The target is an archaeal phosphoribosyl-AMP cyclohydrolase, an enzyme of histidine biosynthesis, and the binder is a helical miniprotein of 91 residues.

Target sequence: MRWNADFLLEKLKFRDGLIPVVAQDKDTRDVLMIGFMNRDALKITLETGYMHYWSRSRRRIWRKGEVSGHTQKVFEVRVNCEENSLLFLVEQKVAACHEGYRSCFYRKFEDSKYIIVERRIFDPREVYKDE

Starting binder: GIERVKKEIKREVRELRKELEEKIEKAAASGDRKEKRRVRKEVKRRYSEAMVEVLLLIFNSGLPYEERSELVHEVREELEQELAELLRKLN

Modelled complex:
């Protein structure tokens, strides 16, 4: 087992059963998205090597890319200094953003407006039909 | 032991597969492309949820690490193969 989940789970400080996690592209180091994990989601992520998040709206664990195939394979796990958040370096297949951008942070805020600063890499209507 | 855990996993997966096969058959018979896409997404989601449930069952089984690792590998392969089989019945 590459990562000792029990050791990490005992050290981490969850708030309301959740810990915030950042997914970062292992190659470009771009921040791809921010999400949350409960204890089970973290354990499954470390065991499988694929990012699993806790959906607050759906109240369930979901594997990133479970429908689209746009998975996030874990390369490395880092813990912040207060042990209350995690950084995952991941290999992102296609895109993290449902809107068709590799990163969810594709809009720059400037002068009271949002400016798109990333290229859309797929048509979300084609990937997420009937959603 | 490991055989009891395997048996429990197989029972739960079998029930899920049966339920989804009924939905797949209805969608295929309908010829409705939108319904087929909806069922396809549901099948993917339900197998992802089942994988989570099965992995938690294995982790909480009390089995030694070596047996848990073997079982995780087997279950992942079986569920991925079953998912692929079911999805081929849809467009």
């Amino acid at each position: 087992m590459r990562w000792n989940a029990d050791f990490l789970l005992e050290k981490l400080k969850f708030r309301d059963g959740l810990i915030p996690v950042v997914a970062q592209d292992k190659d470009t180091r771009d921040v791809l998205m921010i999400g949350f994990m409960n204890r089970d989601a973290l354990k499954i992520t470390l065991e499988t090597g694929y990012m699993h998040y806790w959906s607050r709206s759906r109240r369930r664990i979901w594997r990133k890319g479970e429908v689209s195939g746009h998975t996030q394979k874990v390369f490395e796990v880092r813990v912040n200094c207060e042990e209350n958040s995690l950084l995952f370096l991941v290999e992102q297949k296609v895109a993290a953003c449902h809107e068709g951008y590799r990163s969810c942070f594709y809009r720059k805020f400037e002068d009271s407006k949002y400016i798109i600063v990333e290229r859309r890499i797929f048509d979300p209507r084609e990937v997420y039909k009937d959603e | 032991g490991i055989e009891r855990v395997k048996k429990e996993i197989k029972r739960e997966v079998r029930e899920l597969r049966k339920e989804l096969e009924e939905k797949i058959e209805k969608a295929a018979a309908s010829g409705d492309r939108k319904e087929k896409r909806r069922v396809r997404k549901e099948v993917k989601r339900r197998y992802s949820e089942a994988m989570v449930e099965v992995l938690l069952l294995i982790f909480n089984s009390g089995l030694p690490y070596e047996e848990r690792s073997e079982l995780v590998h087997e279950v992942r392969e079986e569920l991925e193969q079953e998912l692929a089989e079911l999805l081929r019945k849809l467009n």

The site spans a helical surface (Asp40, Lys43, Ile44, Glu47, Thr48), strand residues (His52, Arg60 to Arg63), the loop holding Glu66 and Val67, and both ends of the target chain. The binder meets it mainly with helix 2, and with Tyr65 of helix 3. All structures and binding effects described here are computed, not measured. The starting binder is the first baseline, and substitutions are always in the binder.

## Mutant 1: Ser69Gln

Ser69Gln ranks lower than the baseline. Ser69, in helix 3, has no steady target contact, yet with glutamine the complex is no longer placed reliably. The contacts do not explain why.

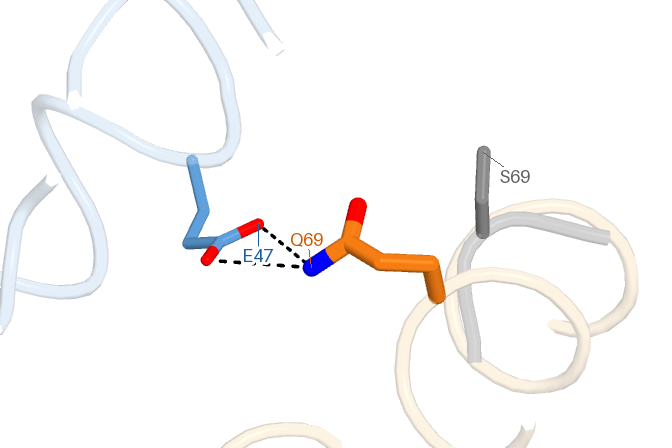
Ser69Gln near target Glu47, with the old side chain gray, the new one orange and target residues blue. Dashes in these pictures mark polar contacts in a single prediction; the discussion ignores those that don't recur across predictions.

## Mutant 2: Phe59His

Phe59His ranks about level and is not kept. The helix 2 phenylalanine lies against target Lys43, Ile44 and Glu47; histidine keeps only Glu47, but hydrogen-bonds to it. Elsewhere, binder Val52 leaves target Ile44, while binder Val72 and Arg76 settle against target Glu47 and Thr48. Gains and losses seem to cancel.

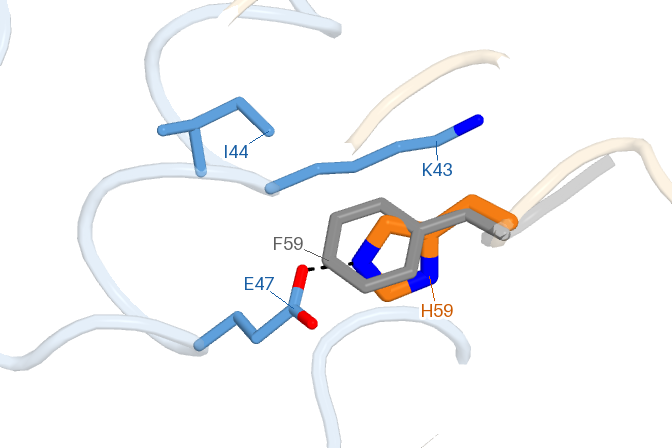
Phe59His with target Lys43, Ile44 and Glu47.

## Mutant 3: Lys34Arg + Lys41Asn + Arg46Met

Lys34Arg + Lys41Asn + Arg46Met is disfavored by the calculation. In the baseline's helix 2, Lys34 rests on target Asp130, Lys41 pairs with Glu131 and hydrogen-bonds to the backbone of Tyr128 and Lys129, and Arg46 has no regular partner. The mutant's pose is uncertain, and no single substitution can be blamed.

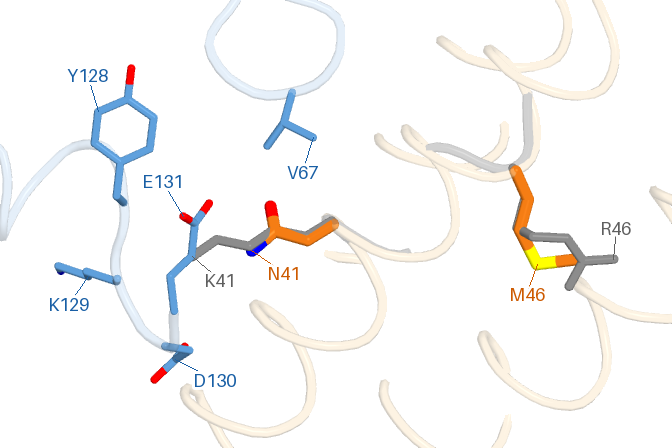
Lys41Asn and Arg46Met, overlaid on the earlier pose, with target Val67 and Tyr128 to Glu131.

## Mutant 4: Lys41Trp + Val72Phe

Lys41Trp + Val72Phe is expected to reduce affinity. Tryptophan cannot reproduce the lysine's salt bridge to target Glu131, and phenylalanine adds bulk in helix 3, where valine only grazes target Glu47. Either might unsettle the complex, which has no dependable pose.

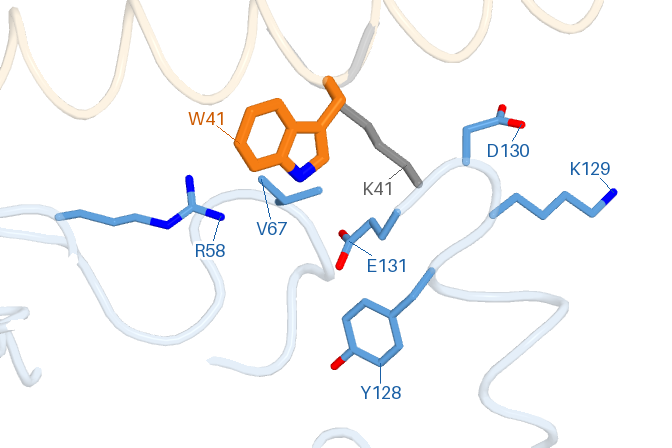
Lys41Trp, overlaid on the earlier pose, with target Arg58, Val67 and Tyr128 to Glu131.

## Mutant 5: Lys34Phe + Ser48Gly

With Lys34Phe + Ser48Gly, the binder ranks lower. Its docking becomes uncertain. Phenylalanine removes a positive charge beside target Asp130, while glycine removes the hydroxyl available to target Glu66, the serine's hydrogen-bond partner, and may also loosen helix 2.

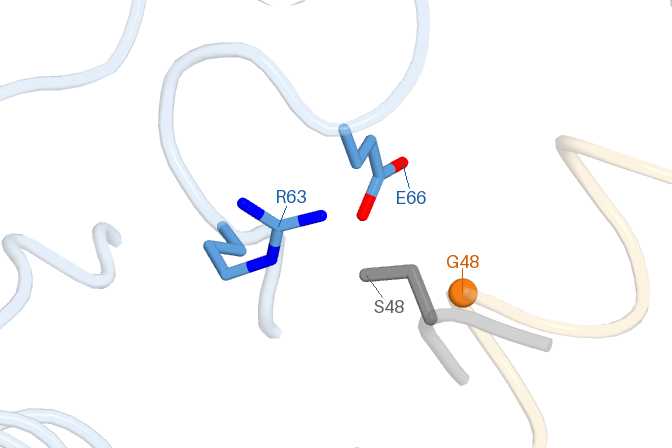
Ser48Gly with target Arg63 and Glu66.

## Mutant 6: Arg37Tyr + Arg68Leu

The calculation disfavors Arg37Tyr + Arg68Leu. Arg37, in helix 2, forms a salt bridge with target Asp130, whereas Arg68, in helix 3, has no steady contact at this stage. No convincing pose emerges; the missing bridge is a plausible cause, but is not tested alone.

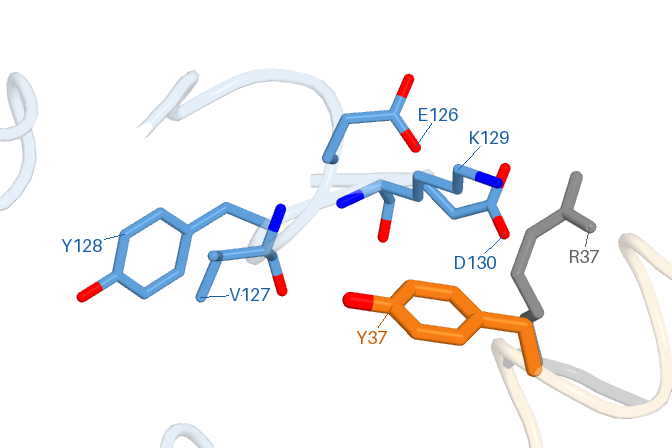
Arg37Tyr, overlaid on the earlier pose, with target Glu126 to Asp130.

## Mutant 7: Val52Ile

Val52Ile is expected to enhance affinity and becomes the baseline. In helix 2, valine touches target Ile44 and Ile61. Isoleucine keeps Ile61 and trades Ile44 for His52 and Trp62. Its extra methylene probably fits this largely nonpolar strand surface more fully.

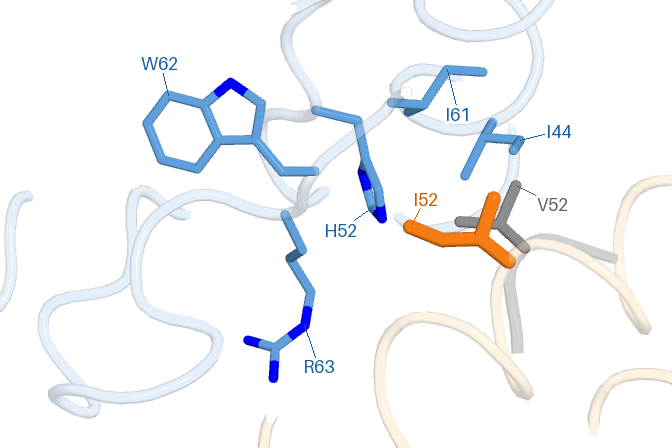
Val52Ile with target Ile44, His52, Ile61, Trp62 and Arg63.

## Mutant 8: Lys41Val + Asn60Leu

Lys41Val + Asn60Leu ranks below the new baseline. Binder Lys41 now lies along target Val67 and hydrogen-bonds to the Lys129 backbone, while binder Asn60, in helix 2, just brushes target Lys43. Neither replacement side chain can hydrogen-bond, and the pose becomes unreliable, though their separate roles are unresolved.

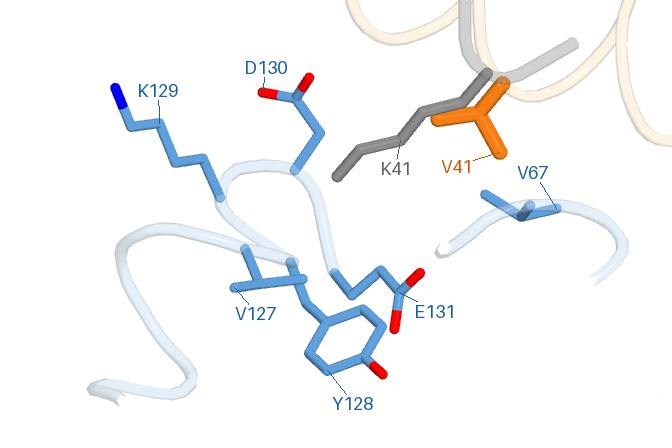
Lys41Val with target Val67 and Val127 to Glu131.

## Mutant 9: Met51Glu + Leu55Phe

Met51Glu + Leu55Phe is favored by the calculation, and both helix 2 substitutions are carried forward. Methionine has no steady partner, but glutamate forms a salt bridge with target Arg63. Phenylalanine sits firmly on target Ile44 and Thr48, which leucine scarcely reaches. Binder Tyr65 also gains target Trp3, Asn4 and Glu47, while binder Arg37 slips off target Lys129. Charge pairing and fuller packing may both contribute.

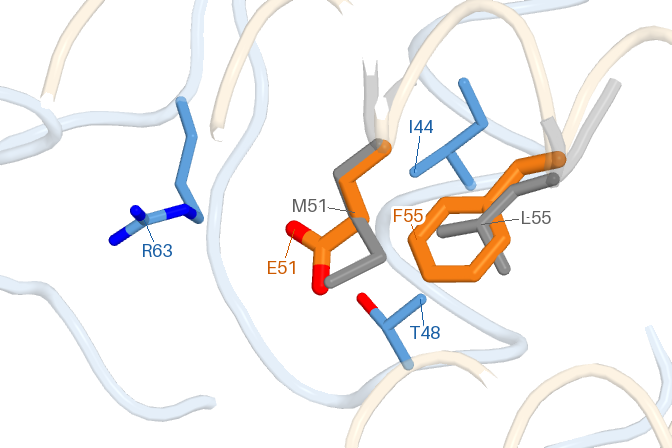
Met51Glu and Leu55Phe with target Ile44, Thr48 and Arg63.

## Mutant 10: Phe59Ala + Val72Leu

Phe59Ala + Val72Leu ranks far lower. Alanine strips away the ring covering target Lys43, Ile44 and Glu47, and leucine reshapes a marginal contact with target Glu47 and Thr48. The mutant has no reliable placement. I suspect the missing ring, although the pair is not separated.

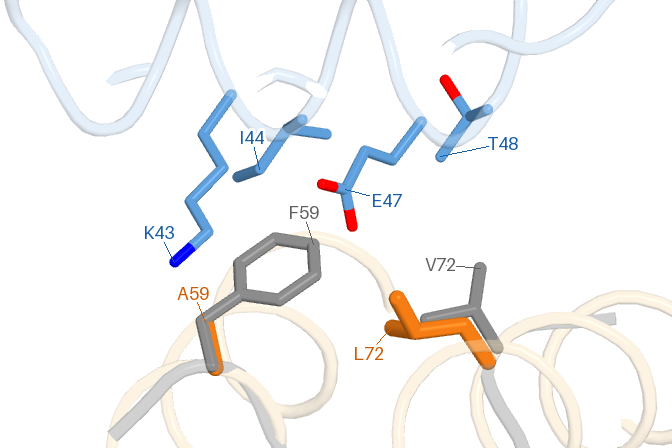
Phe59Ala and Val72Leu, overlaid on the earlier pose, with target Lys43, Ile44, Glu47 and Thr48.

## Mutant 11: Lys41Arg + Tyr65Ile + Arg68Ile

A large drop in affinity is predicted for Lys41Arg + Tyr65Ile + Arg68Ile. In this baseline, binder Arg68 hydrogen-bonds to target Asn4 and pairs with Asp6 and Glu47, beside the patch under binder Tyr65. The isoleucines offer neither charge nor ring, and arginine may alter the lysine's bonds to the target backbone at Val127 and Lys129. The pose is left undefined.

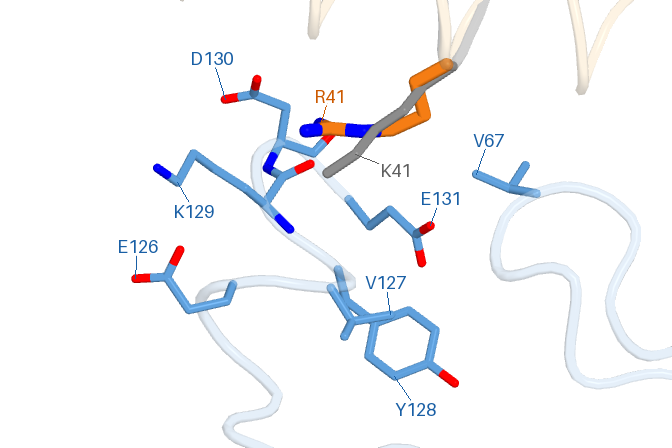
Lys41Arg, overlaid on the earlier pose, with target Val67 and Glu126 to Glu131.

## Mutant 12: Lys34Arg + Val72Ile + Arg76Glu

Lys34Arg + Val72Ile + Arg76Glu ranks far higher and becomes the baseline. In helix 3, Arg76 rests on target Thr48 and Tyr50; glutamate instead forms a salt bridge with target Arg2, against which binder His73 now packs. Binder Arg34 and Ile72 touch the target only lightly.

Elsewhere, binder Arg68 no longer crowds the like charge of target Lys43, and binder Arg37 regains target Lys129. Binder Leu56 loses target Ile44, and binder Ser69 loses a backbone hydrogen bond with target Arg2. The charge reversal is the likeliest contributor, but is not isolated.

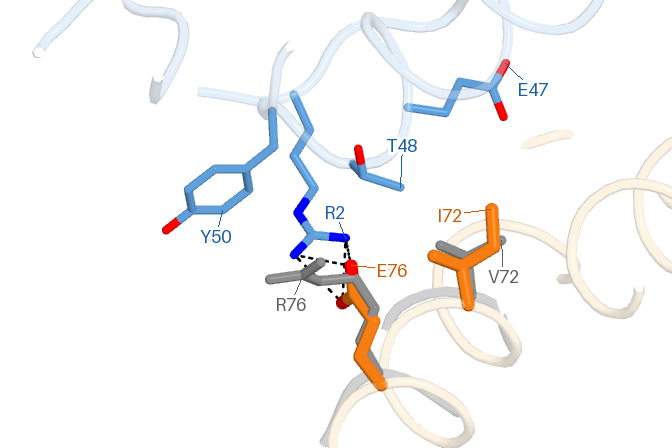
Arg76Glu and Val72Ile with target Arg2, Glu47, Thr48 and Tyr50.

## Mutant 13: Lys44Ile + Tyr65Ile

Lys44Ile + Tyr65Ile is strongly disfavored by the calculation. Binder Lys44, in helix 2, lies on target Val67 and hydrogen-bonds to its backbone, and binder Tyr65 covers target Trp3, Asn4 and Glu47. With isoleucines, no trustworthy pose remains. Tyr65Ile also appears in mutant 11, which suggests, without proving, that the ring matters.

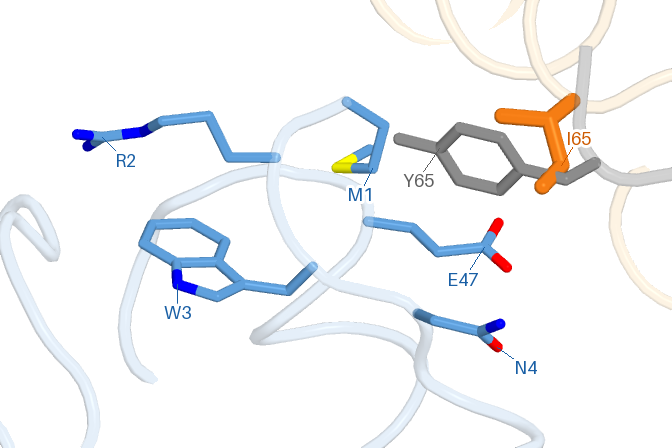
Tyr65Ile with target Met1 to Asn4 and Glu47.

## Mutant 14: Glu12Arg + Asn60Lys

Glu12Arg + Asn60Lys ranks higher, and both substitutions are kept. Neither position, in helices 1 and 2 respectively, contacts the target steadily before or after. The added positive charge or better helix stability could matter, but the contacts give no explanation.

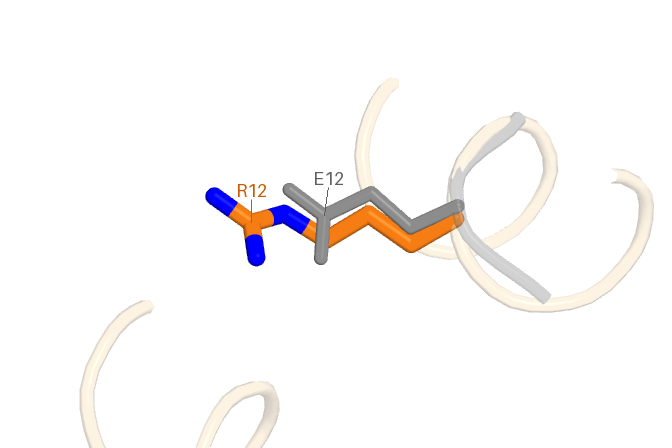
Glu12Arg, with no target residue close enough to draw.

## Mutant 15: Leu20Val + Lys41Asn

Leu20Val + Lys41Asn leaves predicted affinity essentially unchanged and is not adopted. Position 20, in helix 1, stays clear of the target. Asparagine retains the packing on target Val67 but loses the hydrogen bond to the Lys129 backbone, so that bond appears dispensable in this baseline.

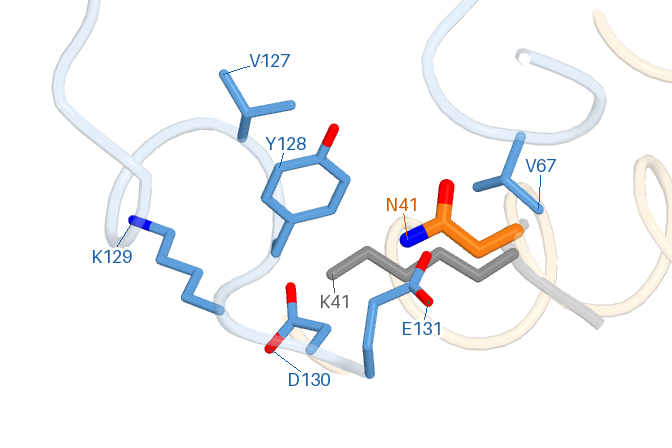
Lys41Asn with target Val67 and Val127 to Glu131.

## Mutant 16: Phe55Tyr + Phe59Tyr

Phe55Tyr + Phe59Tyr is expected to reduce affinity greatly. The rings keep their target partners, Ile44 and Thr48 for position 55 and Lys43, Ile44 and Glu47 for position 59, so the contacts alone do not account for it. Perhaps one or both hydroxyls are partly buried without a hydrogen-bond partner.

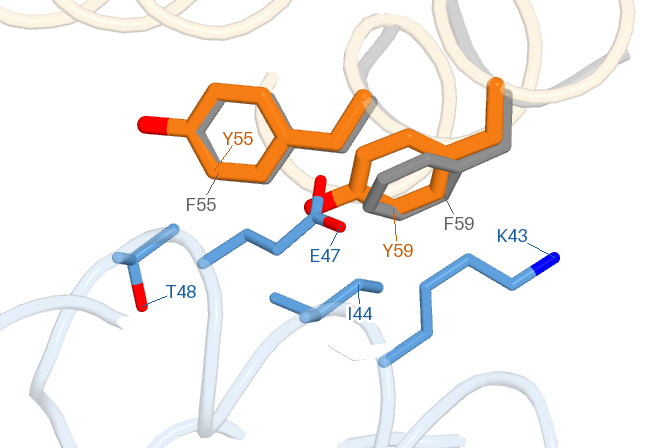
Phe55Tyr and Phe59Tyr with target Lys43, Ile44, Glu47 and Thr48.

## What the target wants

The best design is mutant 14, which carries Glu12Arg + Lys34Arg + Met51Glu + Val52Ile + Leu55Phe + Asn60Lys + Val72Ile + Arg76Glu. It ranks far above the start, and its interface is predicted with confidence.

Final binder: GIERVKKEIKRRVRELRKELEEKIEKAAASGDRREKRRVRKEVKRRYSEAEIEVFLLIFKSGLPYEERSELIHEVEEELEQELAELLRKLN

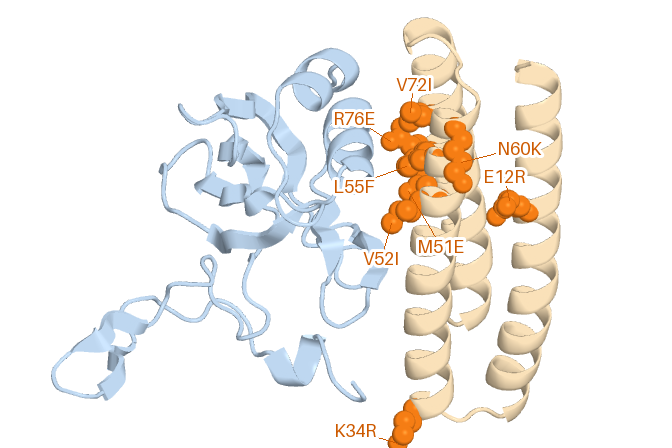
The final complex, with the target pale blue, the binder pale orange and side chains that differ from the start as orange spheres.

The predictions favor a nonpolar center on helix 2: Ile52 against target His52, Ile61 and Trp62, and Phe55 and Phe59 over the helix bearing target Ile44. On helix 3 they favor keeping the aromatic Tyr65 beside target Trp3 and Asn4.

Around this center, they favor complementary charges. Binder Glu49, Glu51 and Glu76 meet target Arg60, Arg63 and Arg2, respectively, while binder Arg37 meets target Asp130 and binder Arg68 meets target Asp6 and Glu47. Binder Lys44 and Ser48 add hydrogen bonds to the target's Val67 backbone and Glu66.

The calculations argue against tyrosines at binder positions 55 and 59 together, and against combinations that remove the ring at 59 or 65, strip polar contacts at 37, 44, 48 or 68, or put tryptophan or valine at 41. Histidine at 59 and asparagine at 41 can be tolerated, depending on the background. Since most substitutions come in groups, these preferences are less certain than the one for isoleucine over valine at 52, which is tested alone.